# Designing a minibinder for an antibiotic biosynthesis monooxygenase from Actinomycetota

Target sequence: MILEIACIEIAPENHEAFRTAITRAVDQELSASPGFIDFTLHQGIERPEAYQLHIRWETLEDHTIGFRESERFTAWREIIGGFFVAPPSLEHWSTN

Starting binder: SVEEFLEFLRSKGLDELAELAREEFESGDFRIEDFVREAERRGVSEEIRAEIKRRLQDVAASFL

Here is the predicted structure of the unmutated complex.
């Protein structure tokens, strides 16, 4: 089991729209991808413009190959991509 | 992709902006609106700046 953590920044005027869009993008695209386990959204307390996407996958390749090379990834980007002010930072973590 | 974005800029004769984008992608200090403002300072048309913004948002999202 792998935890993906993506850190993104959202412009102040777009927070409510982003939260609606990410919920829809998860429901429609991400959750249907083979190997997806769950998703949680976290807003920064010290930096309220920042969000972390916490996504659990059965394997690393379920994200990096299965999802990222799929048409679902294209649809996922189309729903939320317009909110980005900079490239996200993204890392994968194992559970011990 | 980053390379497709750079090729787009070069196809518009914006070779200096393409080099700036390459350098900023490599350094990790890329902010989309700052790049669009730099294009404006260099006289890039509003139509091309809008396309630049759209392509950069897609490149940023591709990192997910």
């Amino acid at each position: 089991m792998i935890l993906e953590i993506a850190c993104i920044e959202i412009a102040p005027e777009n927070h409510e729209a982003f939260r609606t869009a990410i919920t829809r993008a998860v429901d429609q695209e991400l959750s249907a991808s083979p190997g997806f386990i769950d998703f949680t959204l976290h807003q920064g307390i010290e930096r309220p413009e920042a969000y972390q996407l916490h996504i659990r996958w059965e394997t690393l390749e379920d994200h990096t190959i299965g999802f990222r090379e799929s048409e679902r990834f294209t649809a996922w980007r189309e729903i939320i991509g317009g909110f980005f002010v900079a490239p996200p930072s993204l890392e994968h973590w194992s559970t011990n | 992709s980053v390379e497709e974005f750079l090729e787009f800029l070069r196809s518009k004769g914006l070779d200096e902006l393409a080099e700036l984008a390459r350098e900023e992608f490599e350094s990790g200090d890329f902010r989309i609106e700052d790049f669009v403002r730099e294009a404006e300072r260099r006289g890039v048309s509003e139509e091309i700046r809008a396309e630049i913004k759209r392509r950069l948002q897609d490149v940023a999202a591709s990192f997910l």

Every structure and binding outcome here is a computed prediction, untested by experiment.

## The binder's C-terminal end and the loop at 30–31

Problem: A61, in the binder's last helix, rests against target R77 and F84. The terminal L64 contacts target W76, F84 and P88, and its backbone hydrogen-bonds to H63. If A61E/L64M went in, would the predicted complex be more or less stable?

Solution: Less stable, with no reliable placement for the binder. Glutamate may be too large and polar beside F84, but this candidate cannot separate the two mutations.

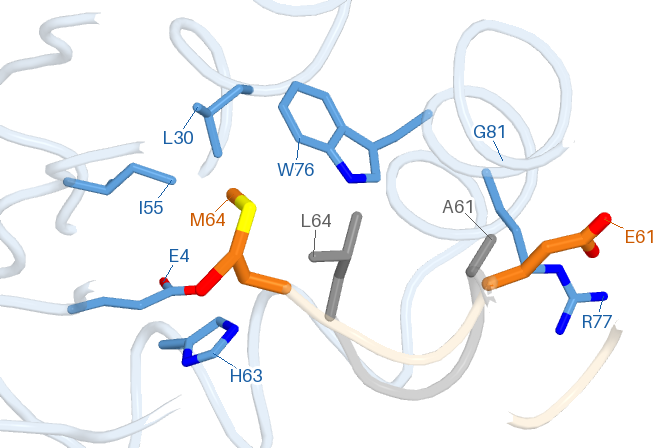
A61E/L64M near target H63, W76 and R77, with old side chains gray, new ones orange and target residues blue. Only one of the repeated predictions is pictured each time, with dashes for its possible hydrogen bonds; only those that persist from model to model count as bonds in the text.

Problem: Binder F63 lies against P87 and P88 in a target loop. If we swap in F63S, is the binder predicted to hold on any differently?

Solution: Yes, it loses hold, and its position becomes uncertain. Serine is probably too short to cover the proline rings.

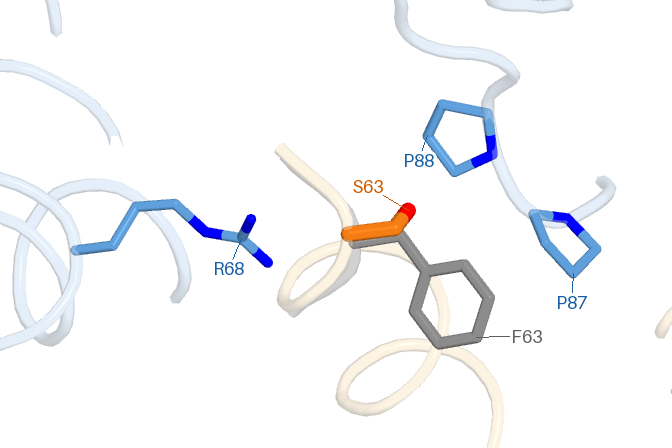
F63S beside target R68, P87 and P88.

Problem: R31, in a binder loop, forms a salt bridge with E9 on a target strand. Would ordering R31N give me a better predicted binder?

Solution: No, a worse one, with no dependable binding arrangement. Asparagine lacks arginine's charge and reach, so the likely cost is the salt bridge.

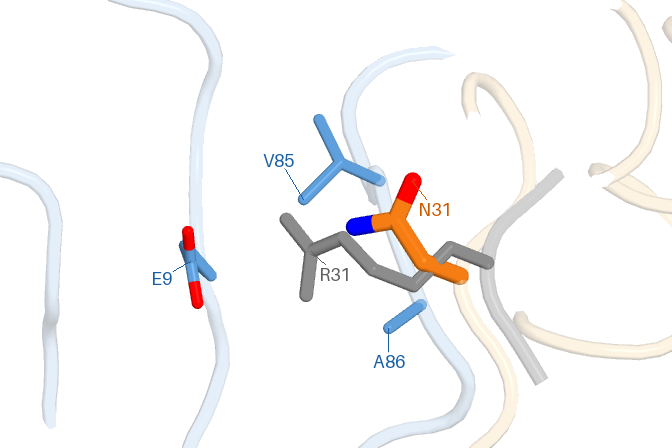
R31N near target E9, V85 and A86.

Problem: Binder F30 touches target P87, and the backbone of binder S62 hydrogen-bonds to target R68. Does F30I/S62Y strengthen or weaken the modelled complex?

Solution: It does neither. Isoleucine still touches P87, while tyrosine keeps the backbone bond and adds contact with target F73. Both positions seem tolerant, though a gain and a loss could be cancelling.

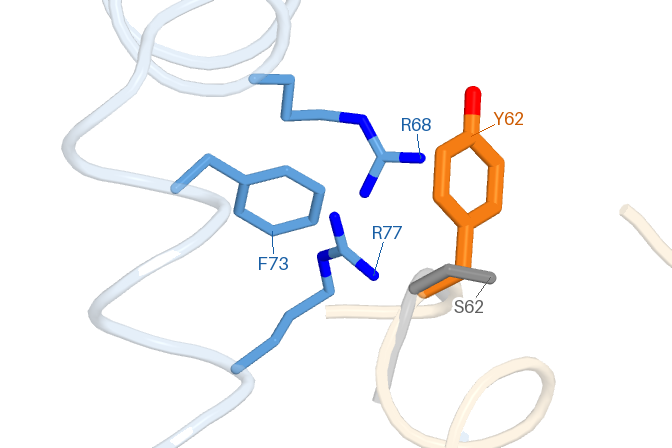
S62Y beside target R68, F73 and R77.

Problem: Binder S62 bonds to target R68 through its backbone, and its neighbour F63 covers target P87 and P88. Would S62Q/F63G make the predicted complex more or less stable?

Solution: Less stable, and the binder finds no clear position. Glycine removes the side chain facing the prolines and favors helices poorly. That fits the F63S result, although S62Q may contribute.

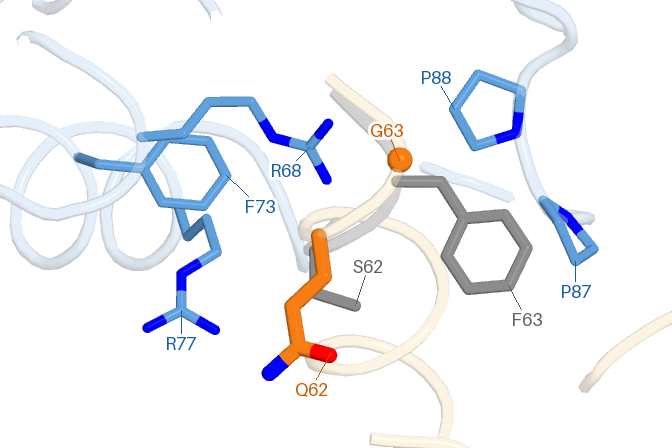
S62Q/F63G near target R68, F73, R77, P87 and P88.

Problem: Binder F63 meets the target's proline pair with an aromatic ring. With F63Q, does the predicted hold change?

Solution: Not really. Glutamine touches P88, and its backbone bonds to target R68. Binder L64 gains target L53, while binder A60 loses P87. Length appears to matter more than aromaticity at 63. The starting sequence remains the working design.

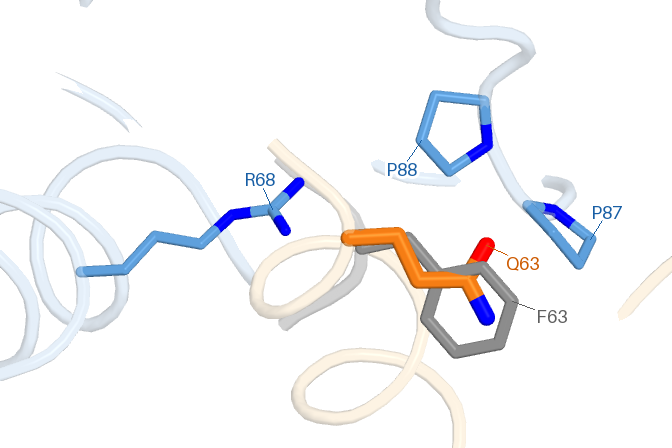
F63Q beside target R68, P87 and P88.

Problem: Binder L64 sits among target W76, F84 and P88, with a backbone bond to H63. Would ordering L64M alone give me a better predicted binder?

Solution: Yes, a better binder, and it becomes the working design. Methionine keeps those contacts, reaches target A6 and F73, and adds a backbone bond to R68, although binder A60 loses P87. The longer, unbranched side chain probably fits this hydrophobic pocket more fully. This also points to A61E as the liability in the first candidate.

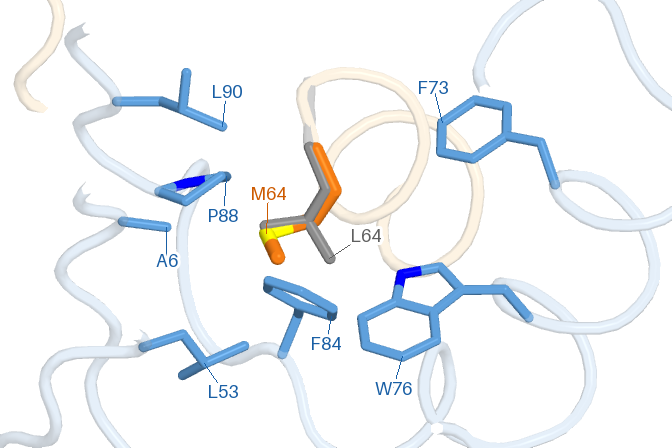
L64M among target A6, L53, F73, W76, F84, P88 and L90.

## The helix face along target R77 to F84

Problem: In the working design, binder A60 touches target F84. Does A60V strengthen or weaken the predicted complex?

Solution: It weakens it greatly. Valine adds target A86 and P87, and binder A61 gains G81, but binder F63 and M64 both lose backbone bonds to target R68. The branched side chain may shift the helix, so extra packing comes at the expense of the bonds at its end.

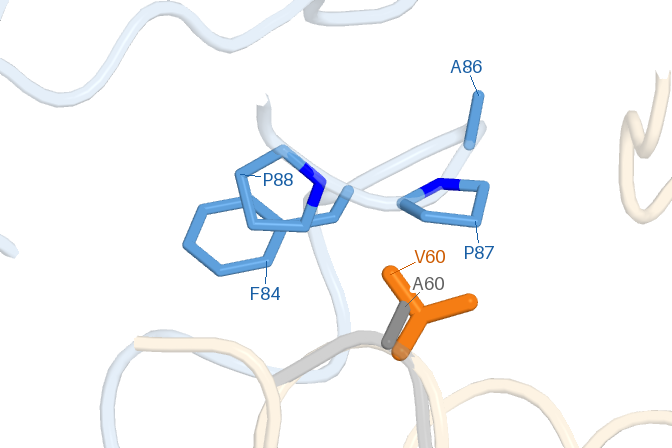
A60V beside target F84, A86, P87 and P88.

Problem: Binder A61 lies against target R77 and F84, and binder M64 occupies the pocket lined by A6, F73, W76, F84 and P88. Would A61G/M64Y leave the modelled complex more or less stable?

Solution: Far less stable, with no trustworthy placement. Glycine may loosen the helix, and a rigid tyrosine may not fit the pocket. Either could be responsible.

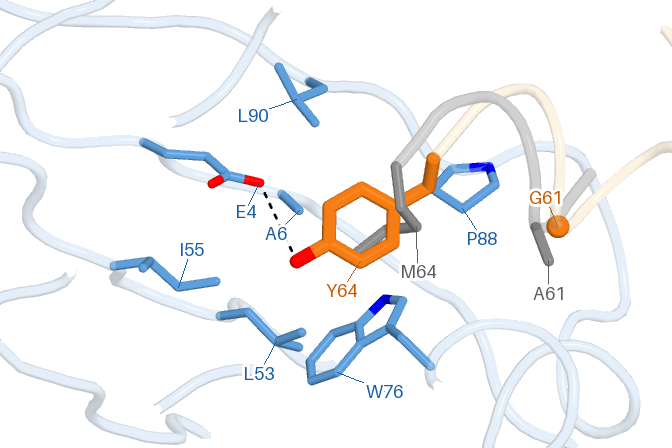
A61G/M64Y, with target A6, L53, W76 and P88 among the residues drawn.

Problem: Binder Q57 touches target G82 and hydrogen-bonds to its backbone, one helical turn from A61 and its contacts with target R77 and F84. Does Q57P/A61E change the predicted hold?

Solution: Yes, the binder loses much of its hold and has no convincing position. Proline cannot make glutamine's hydrogen bond and tends to disrupt helices, while A61E is already suspect.

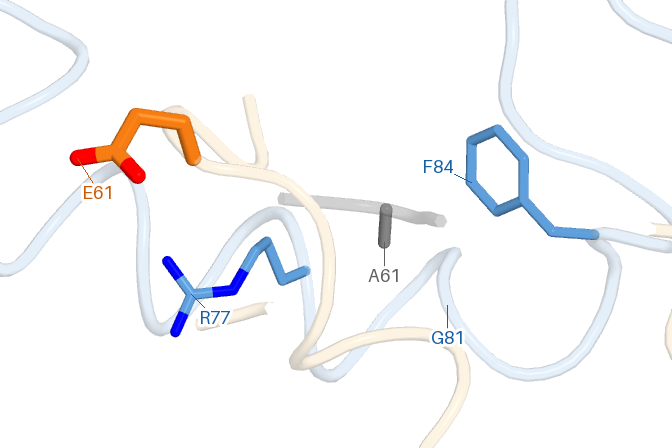
A61E near target R77, G81 and F84, with the variant laid onto the earlier design's pose.

Problem: Binder Q57 reaches the backbone of target G82, near the end of a target helix. Would ordering Q57T give me a better predicted binder?

Solution: No, a much worse one, which cannot be placed reliably. Threonine can hydrogen-bond, but is probably too short to do so here.

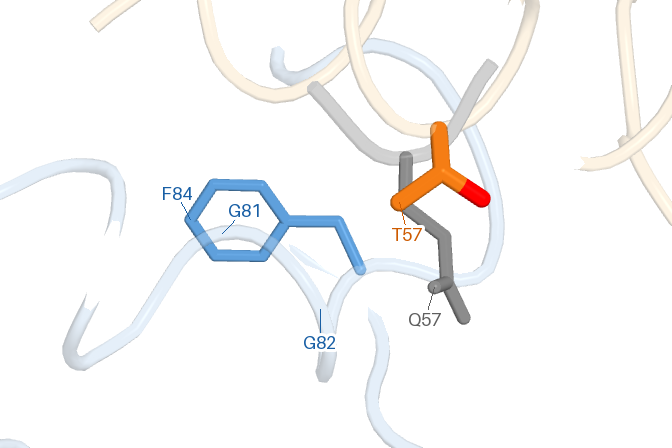
Q57T near target G81, G82 and F84.

## Around the target's V85 to P88 loop

Problem: E24, in the binder's second helix, has no consistent target contact. Binder F63 covers target P87 and P88 and bonds to R68 through its backbone. Does E24L/F63M strengthen or weaken the computed complex?

Solution: Neither, so the working design stays. L24 makes no lasting contact either, and methionine preserves the contacts at 63, again suggesting that a ring is optional.

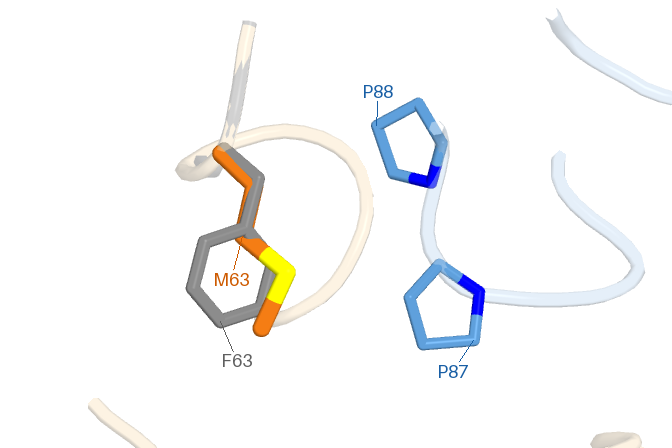
F63M against target P87 and P88.

Problem: I32, at the start of the binder's third helix, rests on target V85, and their backbones hydrogen-bond. Would I32M make the predicted complex more or less stable?

Solution: Far less stable, with the binding arrangement unresolved. Isoleucine's compact, branched shape may hold the backbones together in a way flexible methionine cannot.

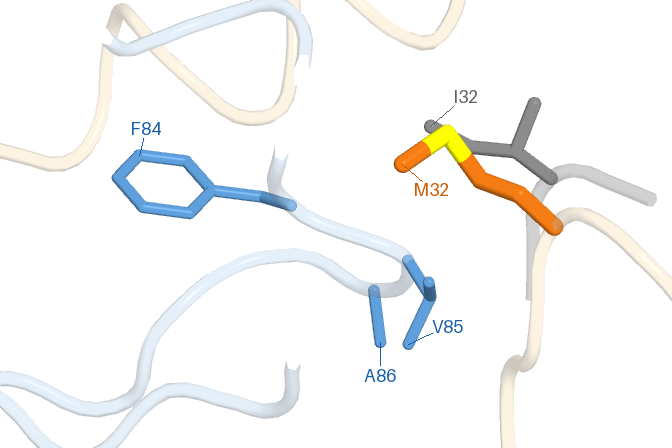
I32M beside target F84, V85 and A86.

## The last helix and its neighbours

Problem: Binder A61 presents only a methyl group to target R77 and F84. If we swap in A61Y, does the predicted hold change?

Solution: Yes, it falls sharply, and no clear pose emerges. There is probably no room for a ring where the helix sits this close to the target.

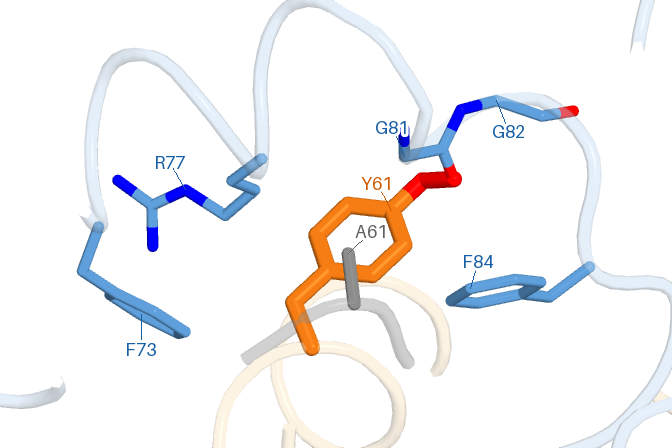
A61Y near target F73, R77, G81, G82 and F84.

Problem: Binder E19, in the second helix, makes no regular target contact, while binder Q57 bonds to target G82. Would ordering E19A/Q57N give me a better predicted binder?

Solution: No, a far worse one, with an uncertain position. Asparagine keeps the amide but is one carbon shorter, so it may miss G82. That agrees with Q57T, though E19A could also matter.

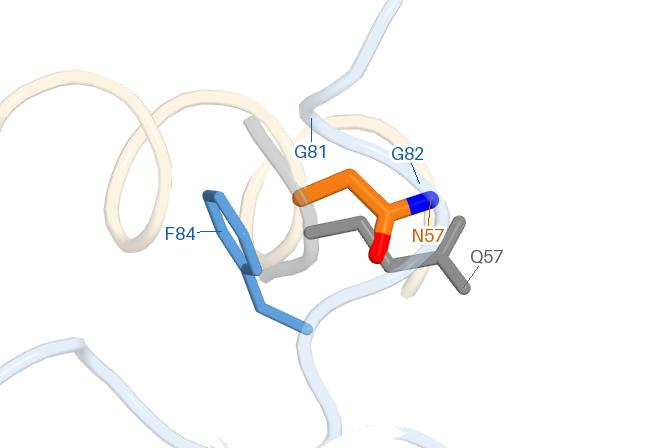
Q57N near target G81, G82 and F84.

Problem: Binder F30 touches target P87, and binder F63 touches P87 and P88, with a backbone bond to R68. Does F30M/F63M strengthen or weaken the predicted complex?

Solution: It strengthens it, and this becomes the working design. The methionines keep the same partners, so the contacts do not explain the gain. Flexible side chains may settle more closely around the prolines. F63M brought no gain alongside E24L, but neither mutation is tested alone.

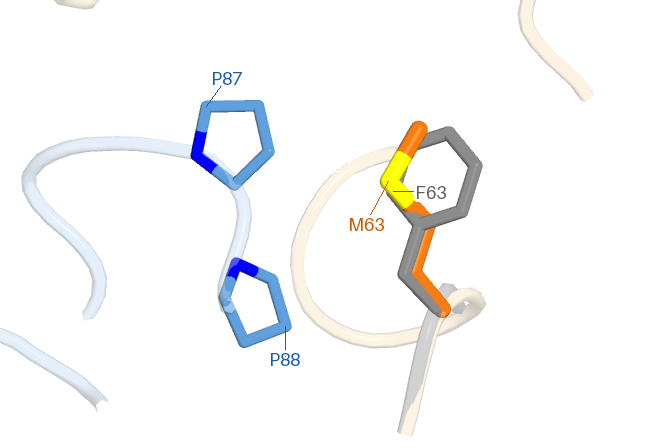
F63M beside target P87 and P88.

Problem: D58, in the binder's last helix, forms a salt bridge with target R77. If D58W went in, would the predicted complex be more or less stable?

Solution: More stable, and the mutation is kept. Tryptophan gives up the salt bridge but lies against target R77 and E78, and binder S62 gains a hydrogen bond to R77. A broad ring covering these long side chains may be worth more than an exposed charge pair. Removing a negative charge near E78 could also help.

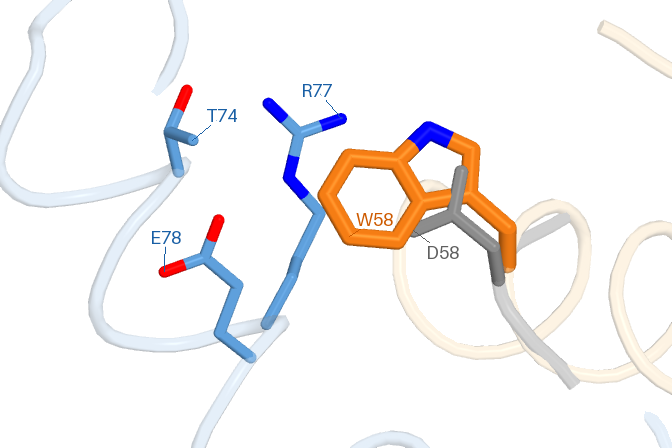
D58W beside target T74, R77 and E78.

## What this target wants

The best design carries F30M/D58W/F63M/L64M. It is predicted to bind far better than the start, with a confidently modelled interface.

Final binder: SVEEFLEFLRSKGLDELAELAREEFESGDMRIEDFVREAERRGVSEEIRAEIKRRLQWVAASMM

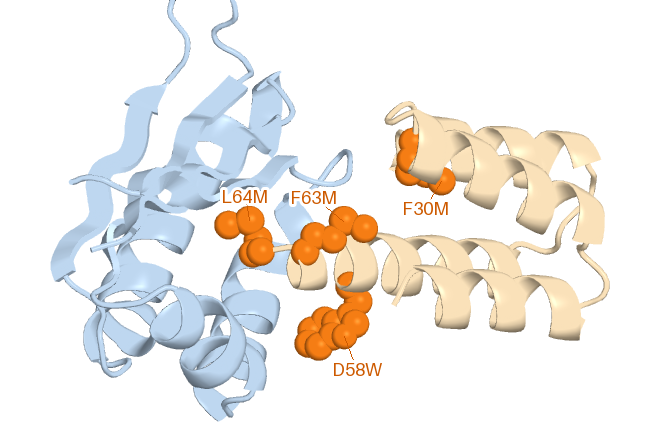
The whole final complex, with the target pale blue, the binder pale orange and side chains that differ from the start as orange spheres.

The predictions favor a closely seated last helix with methionine at binder position 64, reaching target A6, F73, F84 and P88 while its backbone bonds to H63 and R68. Along that helix, they favor glutamine at 57 for the backbone of target G82, tryptophan at 58 over target R77 and E78, and alanine at 60 and 61 against target F84. Position 62 seems more permissive, with serine bonding to target R77 in the best design.

Around the target's P87 and P88, the favored combination is methionine at binder positions 30 and 63, with binder F25 also touching P87. Binder R31 is best kept for its salt bridge to target E9, and I32 for its packing and backbone bond with target V85.

The predictions argue against enlarging binder positions 60 or 61, shortening 57, placing a tiny residue at 63, or removing the charge at 31. They also discourage treating hydrophobic residues as interchangeable, since methionine helps the modelled binding at 64 and greatly harms it at 32.